# Substitutions in a minibinder against a Microthrix methyltransferase domain protein

The starting design is a 92-residue minibinder that lays its first strand along a strand of its target, a methyltransferase type 11 domain-containing protein from Microthrix. All structures and outcomes here are predicted rather than measured, and real binding may differ.

Target: MIRDLPVVIGCPAHGPPDGLSADHPLRTIARDAAFDPDAWTDERRRQLIALFDTLAEDWSSRDVPGREAPILDALDRGLAAAPSTERRVAIDVGAADGINDRHLTPTFPDLITLDLSLEMLRRATDHVTNRVQADGSGLPVADRSVDVILLINAFLFPIEIERVLAPNGVLIWVNSRGAATPIGLPSNDVDQALPGEWAGVASSAGWGTWSVHWRS

Starting design: MSLEEILEEYERTAMTREEFEENFEDKDGFPQLFIVGLKVIIFHGRGRFVAKDADDLEFLIRLMEKRAPPDDPQVKSQLEFLREILEKRREE

Modelled complex:
């Protein structure tokens, strides 16, 4: 069950920069990843790698002041709502060039920056020290070994998330443009997709939405 | 568990060069790379190898040049990145 928190970081008067269209094929692919594991094929992976490789050169141009608001709010209020425990290993799955990781490493100094596209990771900034090229549907880590998974505009692979998260681990889910985010889902759909019983909190901040989920 | 503990476990359980080469099969898809600084860990099929030094990295690059699909854009990108890391290691 997801509990909604009141909005404390309001939406800016100006809109966010343009991005991929709301009807972009990535929206269907993102929903399929969460709800139809048979749709995540070798061919789809290759097509996505090719797409993100072509986007890598200009990827950082999408980063504008204010876009980080849902990330910061999730770290501030979302983690505070989760069970209190030490959180050592965090993975930013689908991190692209790691542009958001500068907001994460103050909280998670051992952050792992993971993406399917190596071209994205090659362009990573000095804040990115632990780079993993991998498919998010098959993370190269042991069962129950990860304290935090961050999915910021990234595909949800619910069985894999459930496998790798430590007993008190959390999933941090961010849609930087809220409902307009092509690789995104509403927080209730994330809760529905996760196997077993989960609790969480959700809110909006700036242009985006976020939720933090943990086992109940 | 910490990142250092994860990396130590990968080193402890890694295959030798001979074992990894024997398990490097084209049918297992493209390899996955875990890079921390200049340390490279590669996953392919059931195999895992840790390139601890420049000689290990040269072995890995030659193995991929020999066994990985030569026209795969992802493999080309991986080789370029590994060569960059090798060059940096040699500067030390």
């Amino acid at each position: 069950m997801i509990r909604d928190l009141p909005v404390v970081i309001g939406c800016p008067a100006h809109g966010p920069p343009d991005g991929l269209s709301a009807d972009h094929p990535l929206r269907t692919i993102a929903r399929d990843a969460a709800f139809d594991p048979d749709a995540w094929t070798d061919e789809r992976r290759r097509q996505l790698i090719a797409l993100f490789d072509t986007l890598a050169e200009d990827w950082s141009s999408r980063d504008v002041p204010g876009r980080e608001a849902p990330i910061l709010d999730a770290l501030d209020r979302g983690l505070a709502a989760a069970p209190s425990t030490e959180r050592r290993v965090a993975i930013d799955v689908g991190a692209a060039d790691g542009i958001n990781d500068r907001h994460l490493t103050p909280t998670f100094p051992d952050l792992i920056t993971l993406d399917l596209s190596l071209e994205m990771l090659r362009r990573a900034t000095d804040h990115v020290t632990n780079r993993v090229q991998a498919d998010g549907s098959g993370l190269p880590v042991a069962d129950r070994s990860v304290d935090v998974i961050l999915l910021i505009n990234a595909f949800l692979f619910p069985i894999e998330i459930e496998r790798v998260l430590a007993p008190n681990g959390v999933l941090i889910w961010v849609n930087s443009r809220g409902a307009a985010t092509p690789i995104g889902l509403p927080s209730n759909d994330v809760d529905q997709a996760l196997p077993g019983e989960w609790a969480g909190v959700a809110s909006s901040a700036g242009w985006g939405t976020w939720s933090v989920h943990w086992r109940s | 568990m910490s990142l250092e503990e994860i990396l130590e476990e990968y080193e402890r359980t890694a295959m030798t060069r001979e074992e990894f080469e024997e398990n490097f099969e084209d049918k297992d898809g493209f390899p996955q790379l875990f890079i921390v600084g200049l340390k490279v860990i590669i996953f392919h099929g059931r195999g895992r190898f840790v390139a601890k030094d420049a000689d290990d990295l040269e072995f890995l690059i030659r193995l991929m040049e020999k066994r990985a699909p030569p026209d795969d854009p992802q493999v080309k990108s991986q080789l370029e990145f590994l060569r960059e890391i090798l060059e940096k290691r040699r500067e030390e």

Binder Leu33 and Ile35 form backbone hydrogen bonds with target Gln133 and Arg131. The binder's first helix meets target Val89, Ile112 and Pro140, while its fourth helix lies against target Leu118, Glu119 and Arg122. Below, residues belong to the binder unless marked as the target's.

## L3I/I6V

How does L3I/I6V fare against the starting design?

It is predicted to fare worse. In the first helix, Ile3 loses target Asn130, and the shorter Val6 no longer holds against target Val89, suggesting that reach matters here.

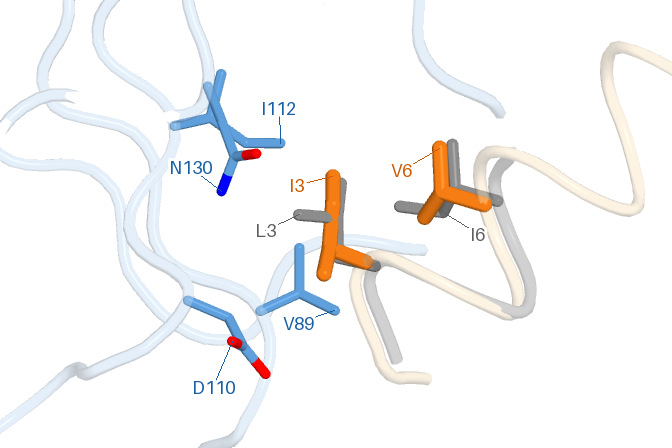
L3I/I6V near target Val89, Asp110, Ile112 and Asn130, with old side chains gray, new ones orange and target residues blue. These views use one predicted model apiece and draw its polar contacts as dashes; only those that persist from model to model count as bonds in the text.

## Q74N/F81Y

What is the binding outcome of Q74N/F81Y?

Predicted binding improves, making this candidate the current lead. In the fourth helix, Asn74 trades contact with target Ile49 for a hydrogen bond to target Gln133. Tyr81 keeps a ring against target Leu118 and Arg122 and adds a hydrogen bond to target Arg131. Either bond could contribute.

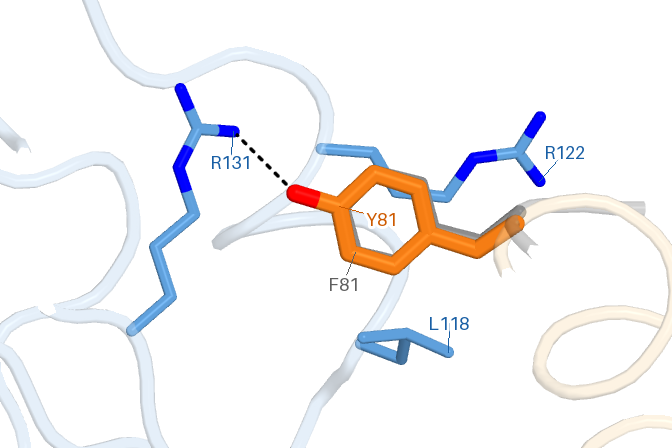
F81Y beside target Leu118, Arg122 and Arg131.

## S2Y/Q78F

Is S2Y/Q78F positive, negative or neutral for affinity?

Strongly negative, by prediction. Near the chain's start, Tyr2 gains a hydrogen bond to target Arg88. However, Phe78 in the fourth helix cannot replace glutamine's bond to target Gln133, and Asn74 loses its bond there too, probably leaving that amide poorly satisfied.

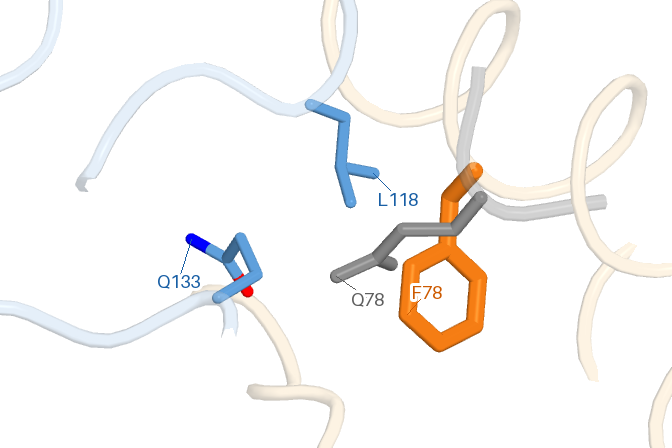
Q78F beside target Leu118 and Gln133.

## F34W/I35Y

Does F34W/I35Y compromise binding?

No, it is expected to strengthen it, and both first-strand substitutions join the current lead. Where Phe34 met only target Val132, the larger Trp34 also reaches target Ile112 and Val141 and hydrogen-bonds to target Asn130. Tyr35 preserves the backbone pairing and adds packing against target Leu118 and Arg131.

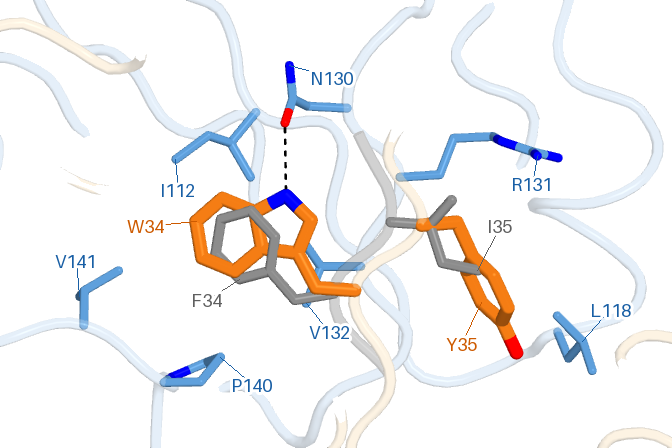
F34W/I35Y among target Ile112, Leu118, Asn130, Arg131, Val132 and Val141.

## W34F/Y81F

Is binding enhanced by W34F/Y81F?

No, modelled binding is greatly diminished. Phe34 retains only target Val132, and Phe81, lacking a hydroxyl, drops the hydrogen bond to target Arg131. Either reversal could be responsible.

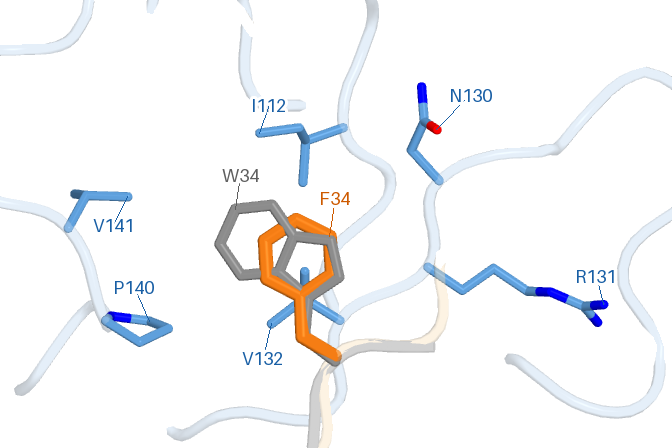
W34F near target Ile112, Asn130, Val132 and Val141.

## V36A/F43Y

How does V36A/F43Y compare with the current lead?

It fares worse in the prediction. Tyr43, on the second strand, adds a hydrogen bond to the backbone of target Pro140, while position 36 stays at the interface's fringe. These contacts do not explain the decline.

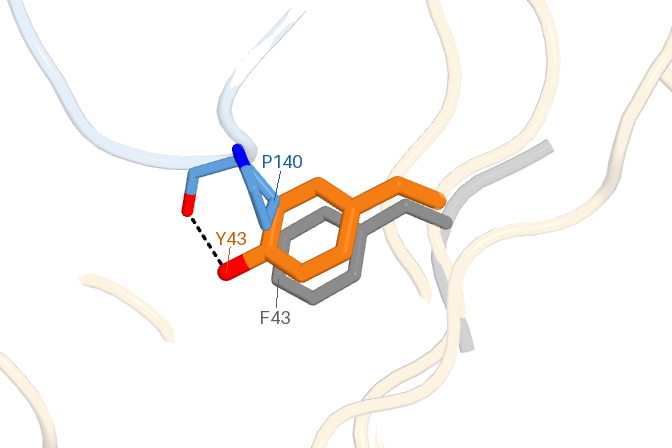
F43Y beside target Pro140.

## L7V/E84D

What happens to binding with L7V/E84D?

It is predicted to be severely impaired. Asp84 keeps the fourth helix's salt bridge to target Arg122, and Val7 loses only a glancing touch on target Asn130. Trp34 slips off target Val141, but so large a drop has no clear explanation.

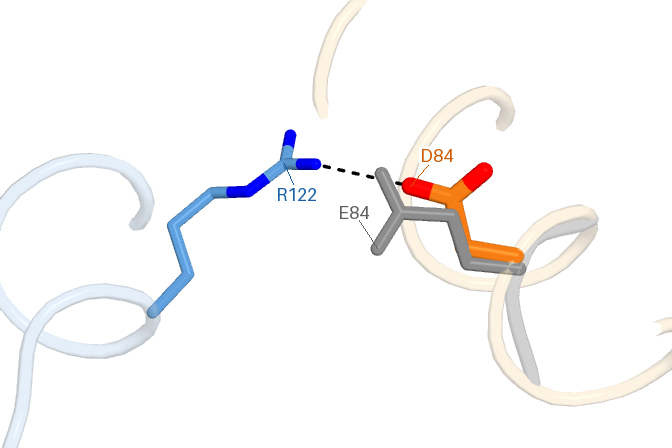
E84D beside target Arg122.

## N74R/E80F

How does N74R/E80F rate for affinity?

The computed effect is strongly negative. Arg74 forms a salt bridge with target Asp42, but gives up the bond to target Gln133 and approaches target Arg46, which may repel it. Phe30 also loses target Arg45 and Ile49. Position 80, in the fourth helix, still only grazes target Arg122.

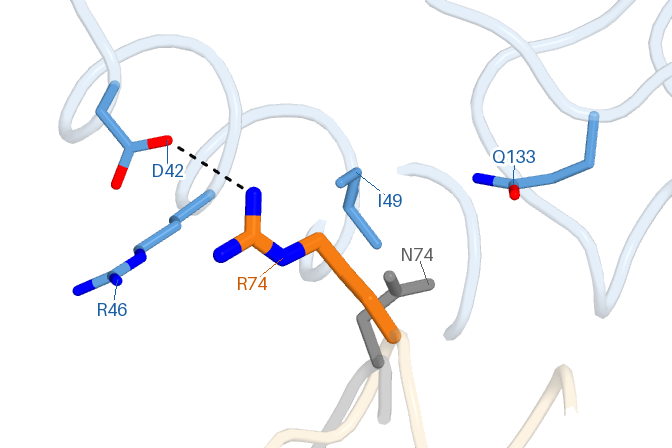
N74R among target Asp42, Arg46, Ile49 and Gln133.

## L7D/E84Y

Is binding compromised by L7D/E84Y?

Yes, badly, according to the prediction. Uncharged Tyr84 cannot keep the salt bridge to target Arg122. Asp7 makes no lasting target contact, and replacing leucine with a charge may unsettle the first helix. Trp34 again loses target Val141.

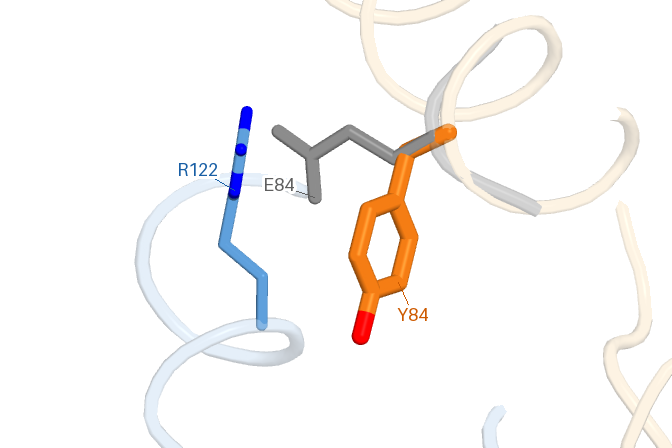
E84Y with target Arg122.

## Y35N/E80D

Does Y35N/E80D enhance binding?

No, predicted binding is essentially unaltered, so the current lead stays. Asn35 sheds the ring's packing against target Leu118 and Arg131 but keeps the backbone bond, suggesting that the ring is dispensable. Asp80 remains peripheral.

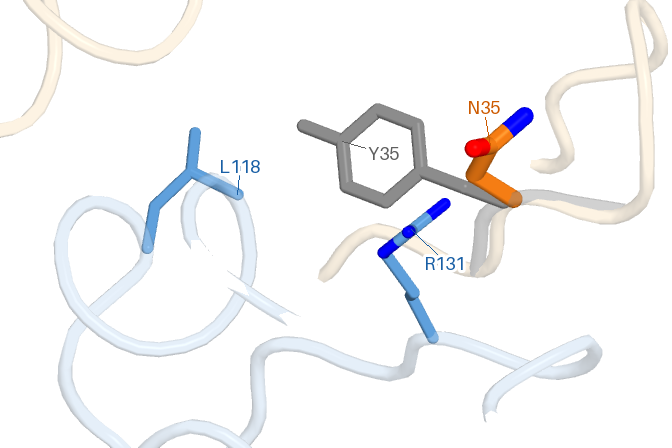
Y35N beside target Leu118 and Arg131.

## W34Y/G37T

How does W34Y/G37T fare?

It is expected to fare far worse. Tyr34 keeps target Val132 but loses target Ile112, Val141 and Asn130, so its smaller ring seems a poor stand-in for the indole. Loop residue 37 skims target Thr129 before and after.

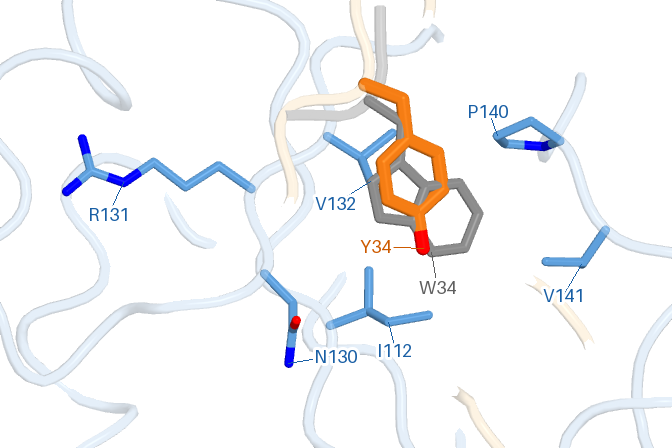
W34Y near target Ile112, Asn130, Val132 and Val141.

## P31S/Y35V

What does P31S/Y35V do to binding?

Modelled binding improves, and this candidate becomes the current lead. Ser31 brushes target Gln133, where proline had no stable contact, and Val35 keeps only the backbone bond to target Arg131. The contacts offer little explanation, though a freer loop or valine's preference for strands might help.

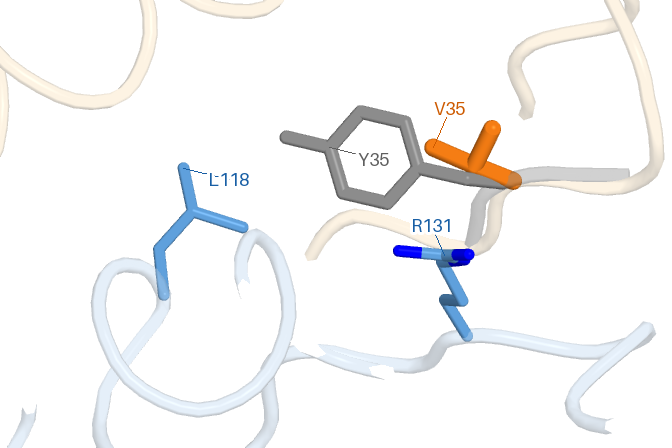
Y35V beside target Leu118 and Arg131.

## W34V/N74M

Is W34V/N74M a gain, a loss or neither for affinity?

A large predicted loss. The small Val34 reaches only target Val132. Met74 still touches target Ile49 but has no amide to bond with target Gln133. Both changes plausibly cost something.

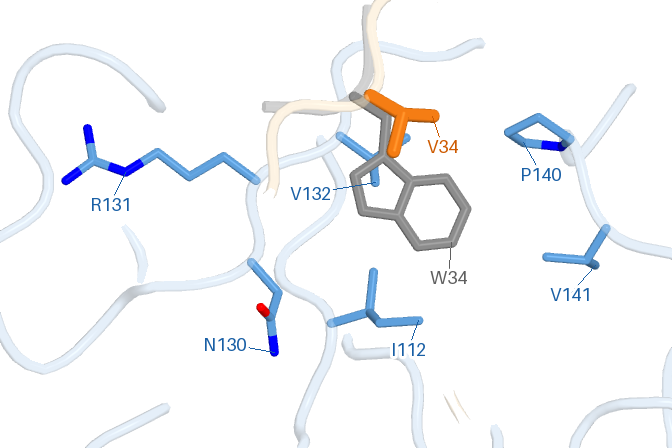
W34V near target Ile112, Asn130, Val132 and Val141.

## S77Q/Y81Q

Does S77Q/Y81Q compromise binding?

Yes, computed binding suffers greatly. In the fourth helix, the longer Gln77 hydrogen-bonds to target Asp53 instead of target Glu119. Gln81 keeps target Leu118 but loses target Arg122, perhaps because that arginine rests better against a flat ring.

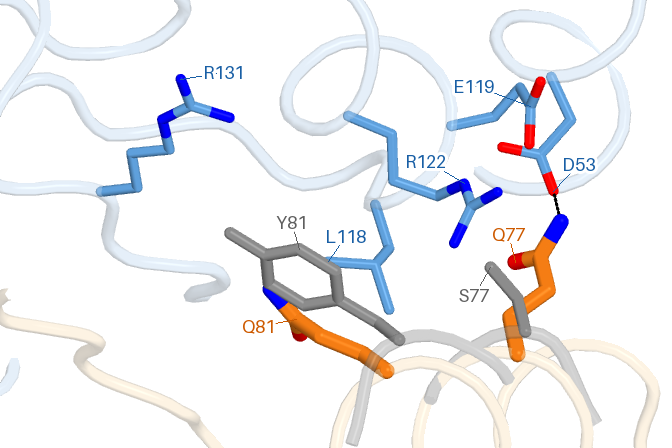
S77Q/Y81Q among target Asp53, Leu118, Glu119, Arg122 and Arg131.

## Y10F/F30W

Is binding enhanced by Y10F/F30W?

No, it is predicted to stay about the same, and neither substitution is kept. Phe10, in the first helix, loses the hydrogen bond to the backbone of target Pro140. Loop residue Trp30 covers the same patch as phenylalanine, including target Ile49 and Leu116. The effects may be small or may cancel.

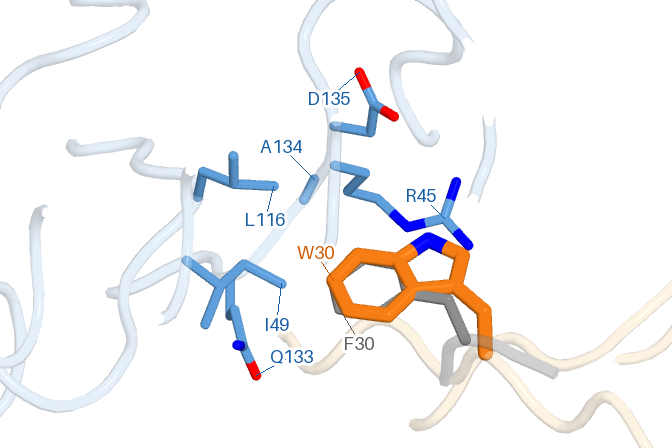
F30W among target Arg45, Ile49, Leu116 and Ala134.

## Y10W/Y81W

How does Y10W/Y81W fare against the current lead?

Worse, as modelled. Trp10 keeps the backbone bond and adds packing against target Pro140 and Val141, while Trp81 adds target Arg131. The extra contact leaves the decline unexplained.

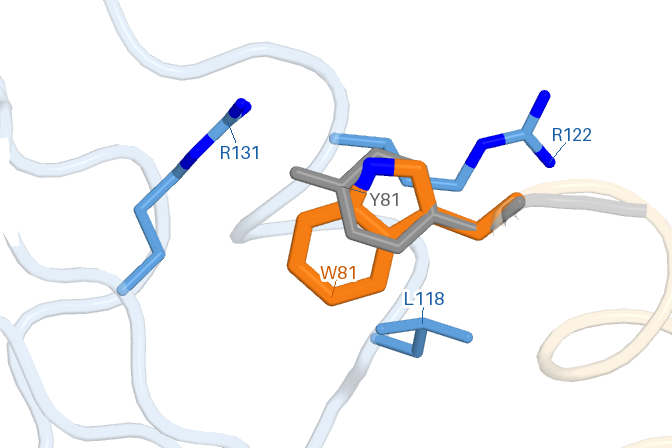
Y81W beside target Leu118, Arg122 and Arg131.

## I6V/W34Y

What is the binding outcome of I6V/W34Y?

Predicted binding is heavily impaired. Val6 again loses target Val89. Tyr34 holds target Ile112 and Val132 but misses target Val141 and the bond to target Asn130, so both side chains appear to fall short.

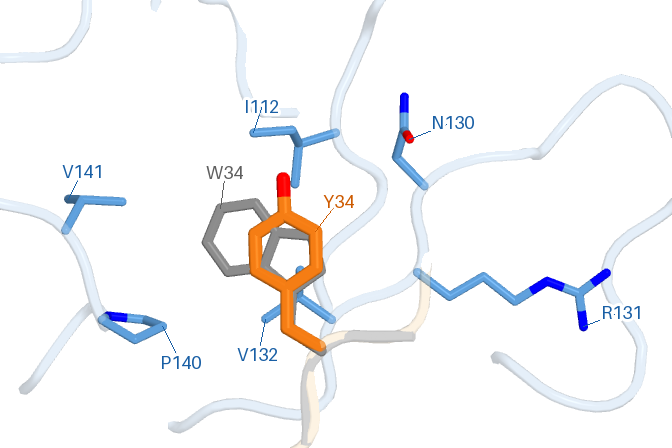
W34Y among target Ile112, Asn130, Val132 and Val141.

## The design with P31S/F34W/I35V/Q74N/F81Y

The best design overall carries these five substitutions. It is predicted to bind far better than the start, with a confidently modelled interface.

Final design: MSLEEILEEYERTAMTREEFEENFEDKDGFSQLWVVGLKVIIFHGRGRFVAKDADDLEFLIRLMEKRAPPDDPNVKSQLEYLREILEKRREE

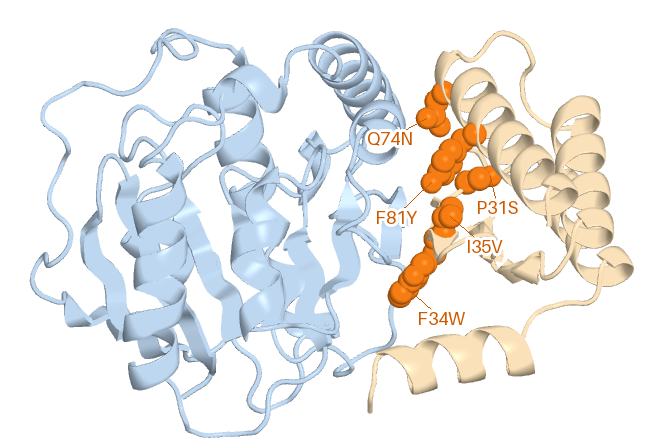
The final complex, with the target pale blue, the binder pale orange and side chains that differ from the start as orange spheres.

## What does this target want from a binder?

The predictions favor a strand paired through binder positions 33 and 35 with target Gln133 and Arg131. Valine suffices at 35. At 34, tryptophan spans target Ile112, Val132 and Val141 and bonds to target Asn130. Every candidate replacing it fares far worse, although each carries a second substitution.

Along the fourth helix, they favor amides at 74 and 78 for target Gln133, serine at 77 for target Glu119, tyrosine at 81 against target Leu118 and Arg122, and glutamate at 84 for that arginine's charge. Aromatic rings at 30 and 43 provide further packing.

They argue against shortening the first helix's hydrophobic side chains at 6 and 7, removing the polar partners of target Gln133, and assuming that a bigger ring or an extra hydrogen bond must help.